Mutating a nanobody against an AcrR family transcriptional regulator from Micrococcales

Target sequence: MSSAREKILDAYEESLTTVGVAATTLDAVARIAGVSKGGLIYHFPSKEALADALIARFAGMARASADQLQGDAATTVRHFIEMSSSVGDELDTAWLAVMNLSRNGNQSATRAILELERSWHDAILESTGSPLVAHMTKLVGDGLYHSTSFVTESRESLPEAAKLLPSEEEREAIIRTLLDLLED

Starting nanobody, numbered sequentially along the chain: QVQLVESGGRLVQTGGSLRLSCAASGDTSSASVYGWFRQAPGKEREFVAAITWKSGRTYYADSVAGRFTISRDNAKNTVALQMNSLKPEDTAIYYCAAKRRTRLVNQFDYWGQGTQVTVSS

All structures and binding outcomes here are computational predictions, and none comes from an assay.

1. What do D to L at position 27, A to F at position 50 and F to W at position 108 do to the starting nanobody? Prediction: Modelled affinity is far lower, so the start remains the working design. Binder A50 and F108 originally graze target V19 and T18, respectively. Larger rings may crowd that helix, but the variant has no reliable pose to confirm this.

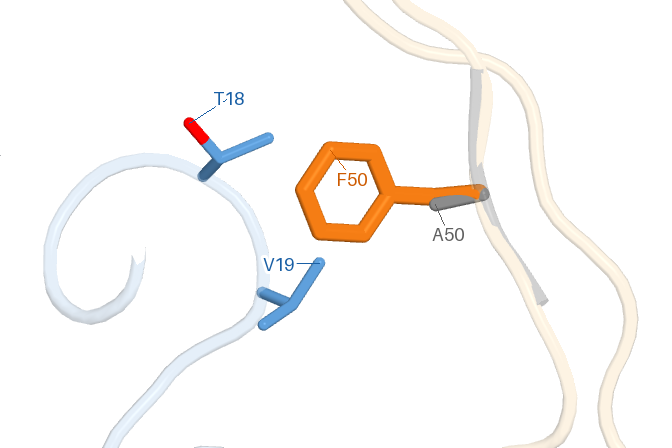
A to F at position 50, overlaid on the earlier pose near target T18 and V19, with the old side chain gray, the new orange and the target blue. Dashes in these pictures mark polar contacts in a single prediction; a bond that most other predictions lack is treated as absent in the text.

2. How does R to D at position 103, in CDR3, fare? Prediction: Expected affinity is about the same, and the mutation is dropped. Arginine forms a salt bridge with target D92 and rests against W95, L96 and Y145. Aspartate loses these contacts and sits near negatively charged target E153, so the contacts do not explain the tolerance.

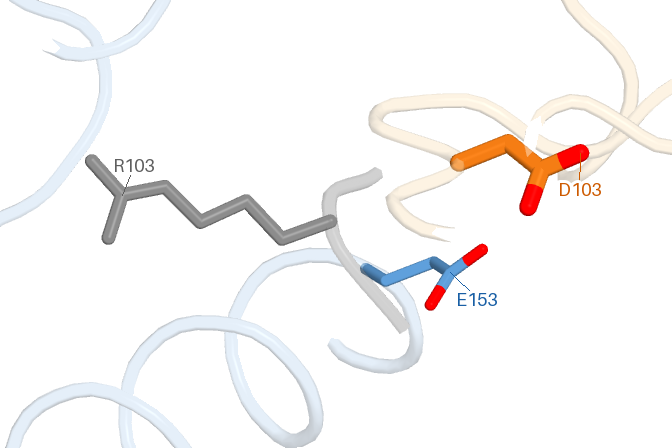
R to D at position 103, with target E153.

3. What about R to P at position 101? Prediction: This is a far poorer predicted binder and is discarded. Binder R101 hydrogen-bonds to target T17 and, through its backbone, to E153. The variant cannot be placed confidently, perhaps because proline's ring restricts the backbone and distorts CDR3.

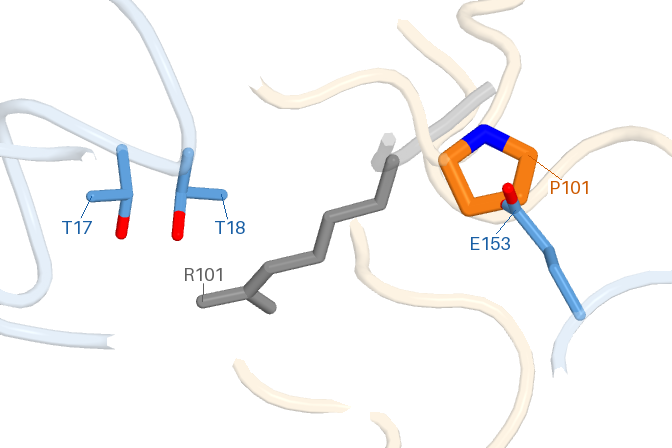
R to P at position 101, overlaid near target T17, T18 and E153.

4. What follows from K to V at position 99, R to Y at position 100 and T to I at position 102? Prediction: The modelled interaction gets weaker, and the working design stands. Binder K99 hydrogen-bonds to the backbone of target T17 and T18, which valine's side chain cannot do. That is a plausible cause, though the new pose is uncertain and the mutations come together.

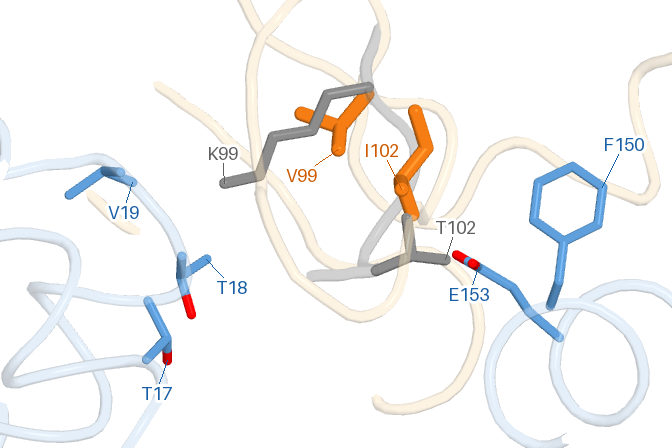
Mutations at positions 99 and 102, overlaid near target T17, T18 and E153.

5. How do S to R at position 29, R to A at position 57 and R to S at position 101 affect binding? Prediction: The variant is expected to be a much weaker binder and is set aside. No dependable pose emerges. Alanine cannot keep binder R57's salt bridge to target E14, and serine may not reach target T17; either loss could contribute.

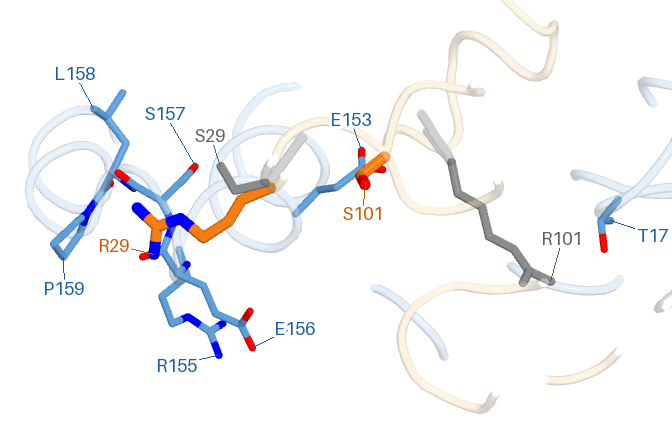
Mutations at positions 29 and 101, overlaid near target T17, E153 and S157.

6. What does L to S at position 104 do? Prediction: Computed affinity is far lower, so leucine stays. It lies against target H146, whereas the serine variant has no convincing pose. Trial 2 loses that contact at no evident cost, so leucine's hydrophobic bulk may also help shape the loop.

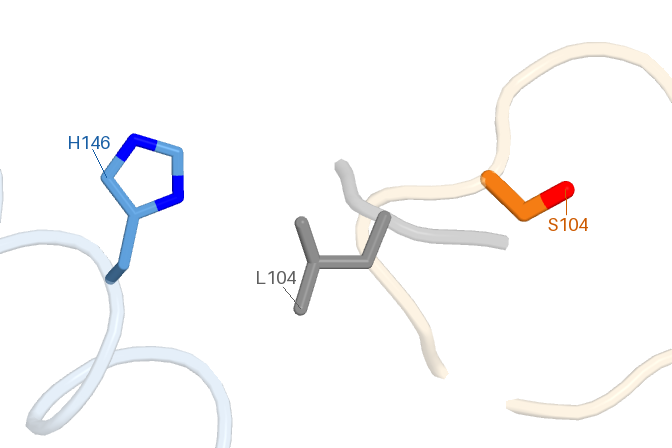
L to S at position 104, with target H146.

7. What comes of D to F at position 27, T to K at position 102 and N to H at position 106? Prediction: The modelled interaction is about as strong as before, and none is kept. Binder H106 retains the hydrogen bond to target N100, K102 meets target E153 through a backbone hydrogen bond instead of packing, and F27 finds no lasting partner. Keeping similar partners may explain the similar result.

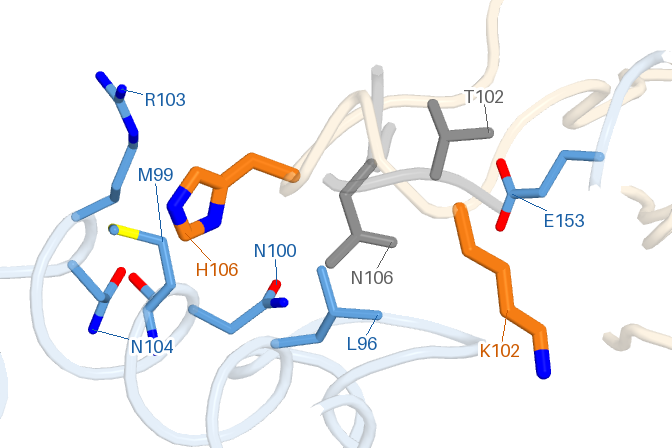
Mutations at positions 102 and 106, with target N100, R103 and E153.

8. How do D to L at position 27, T to R at position 52 and R to L at position 103 fare? Prediction: This is a better predicted binder and becomes the working design. Where threonine only brushes target T18, binder R52 hydrogen-bonds to it and lies against E14. Binder L103 gives up the salt bridge but packs against target V87, D92 and Y145, while L27 makes no steady contact. Longer reach at 52 or nonpolar packing at 103 could account for the gain.

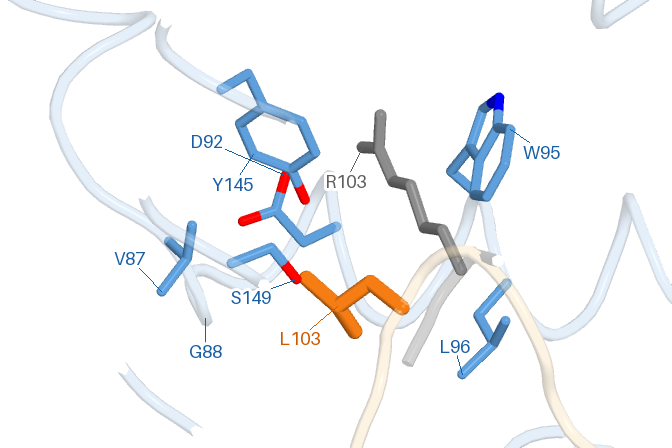
R to L at position 103, with target V87, D92, W95 and Y145.

9. What about R to I at position 101? Prediction: Modelled affinity is higher, and the mutation joins the working design. Isoleucine loses the backbone hydrogen bond to target E153 and only skims T17, L96 and E153. The benefit may be indirect: binder R52 gains a hydrogen bond to target T17, K99 settles against target T18, and L103 reaches target W95.

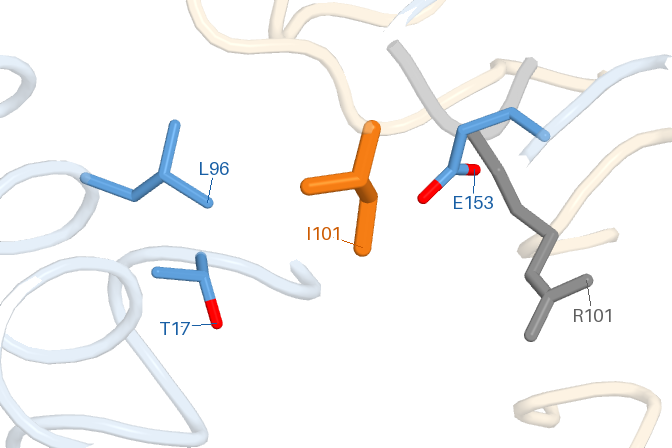
R to I at position 101, with target T17, L96 and E153.

10. What do T to H at position 28, S to A at position 32 and Y to F at position 34 change? Prediction: Expected affinity holds roughly level, and the working design stands. These CDR1 positions appear peripheral. Binder H28 grazes target E156, A32 loses a faint contact with target E153, and neither ring at 34 steadily engages the target.

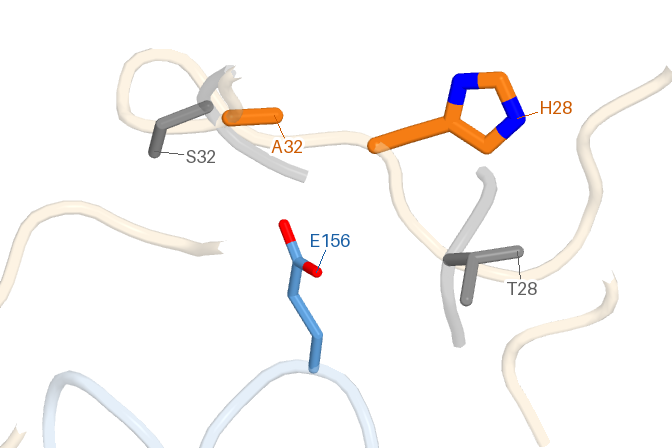
Mutations at positions 28 and 32, with target E156.

11. What follows from R to K at position 100, N to E at position 106 and F to L at position 108? Prediction: The modelled interaction gets much weaker, and all are dropped. Binder N106 hydrogen-bonds to the backbone of target T17. Charged glutamate lacks asparagine's donor group and may break that bond, but the pose is unresolved and the other mutations could contribute.

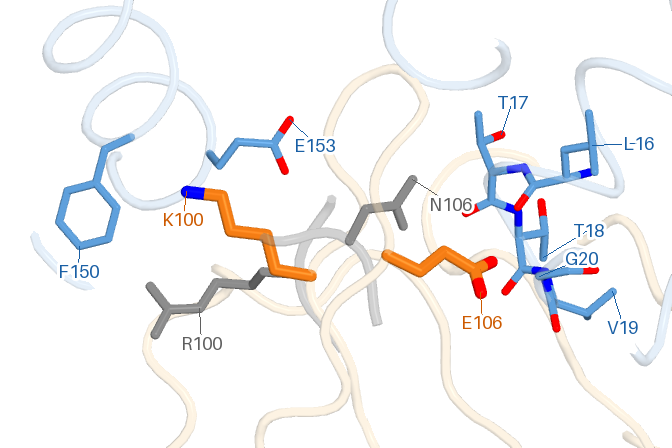
Mutations at positions 100 and 106, overlaid near target T17, F150 and E153.

12. How do L to V at position 27, R to L at position 52 and N to H at position 106 affect binding? Prediction: This far poorer predicted binder is discarded. It has no trustworthy pose, but leucine cannot reproduce binder R52's hydrogen bonds to target T17 and T18. That loss is the likelier cause, since H106 is tolerated in trial 7, albeit among different neighbors.

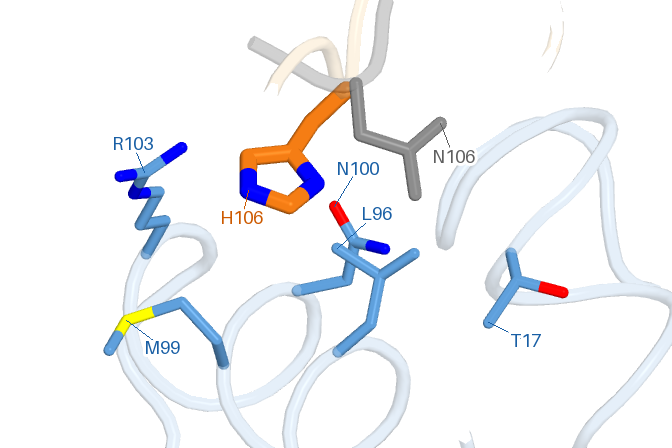
N to H at position 106, with target T17, L96 and N100.

13. What comes of L to I at position 27, S to K at position 30 and R to Y at position 100? Prediction: Computed affinity is essentially unchanged, so none carries forward. Binder Y100 leans on target E153, while I27 and K30 only brush target S157 and E156. Tyrosine's tolerance here hints that trial 4's loss arises at position 99 or 102.

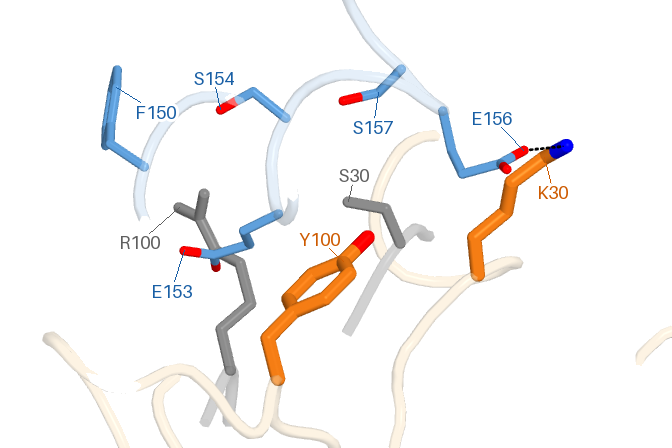
Mutations at positions 30 and 100, with target E153, E156 and S157.

14. What do Y to K at position 59, I to P at position 101 and V to I at position 105 do? Prediction: The variant is expected to be a far weaker binder and is rejected. Its placement is uncertain. Binder Y59 hydrogen-bonds to target E14 and covers S15, T18, V19 and I32, a patch that probably suits a ring better than lysine. However, proline alone is already damaging in trial 3.

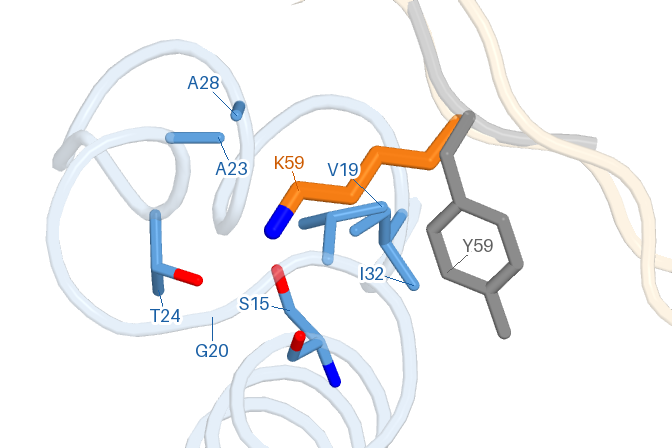
Y to K at position 59, overlaid near target S15, V19 and I32.

15. How do T to H at position 28, K to D at position 54 and Q to E at position 107 fare? Prediction: The modelled interaction gets stronger, and all enter the working design. Binder H28 grazes target E156, while D54 and E107 make no lasting contact. Elsewhere, binder N106 gains packing with target L96, and R52 trades its hydrogen bond to target T17 for packing on T18. These shifts do not clearly explain the gain.

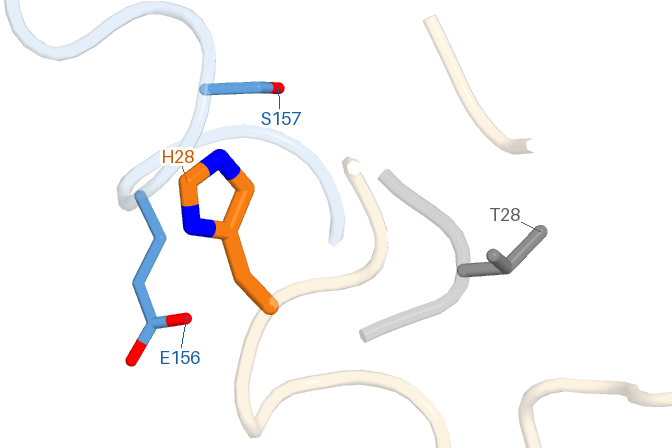
T to H at position 28, with target E156 and S157.

16. What about A to R at position 50, I to T at position 101 and F to D at position 108? Prediction: Expected affinity is much lower, and the working design stands. The replaced residues are all nonpolar and lightly touch the target's T17 to V19 stretch. Burying charges there may be costly, though no reliable pose supports this.

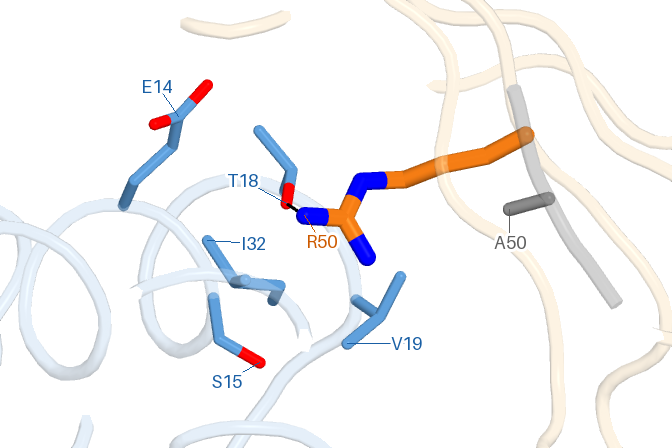
A to R at position 50, with target E14, T18 and V19.

The best design, from trial 15, is a far better predicted binder than the start, with a moderately confident interface: QVQLVESGGRLVQTGGSLRLSCAASGLHSSASVYGWFRQAPGKEREFVAAIRWDSGRTYYADSVAGRFTISRDNAKNTVALQMNSLKPEDTAIYYCAAKRITLLVNEFDYWGQGTQVTVSS

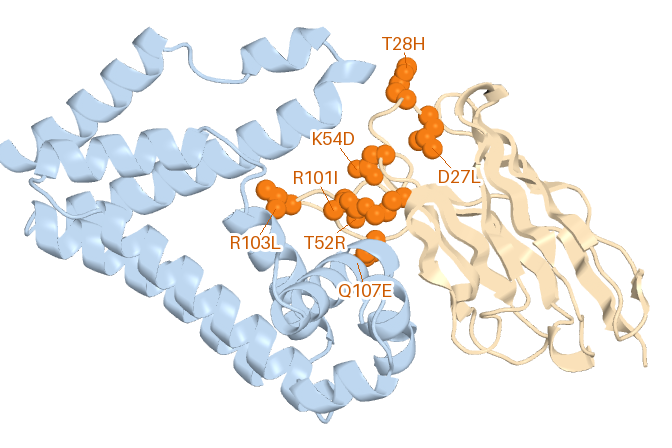
The final complex, with the target pale blue, the binder pale orange and side chains that differ from the start as orange spheres.

The predictions favor a binder that grips the target helix from E14 to V19. On the binder, that means aromatic packing from F47 and Y59, a salt bridge from R57, and hydrogen-bond donors at R52, K99 and N106. Binder D62 adds a salt bridge to target R31. In CDR3, the predictions favor isoleucine at 101 and leucine at 104, the latter against target H146, S149 and F150. Leucine at 103 fits near target W95 and Y145, although its benefit is not isolated, and binder R100 pairs with target E153.

Avoid proline at 101 and serine at 104. Less certainly, because the evidence comes from combined mutations, avoid larger or charged side chains at 50 and 108, and avoid removing the polar contacts at 52, 57, 59, 99 and 106.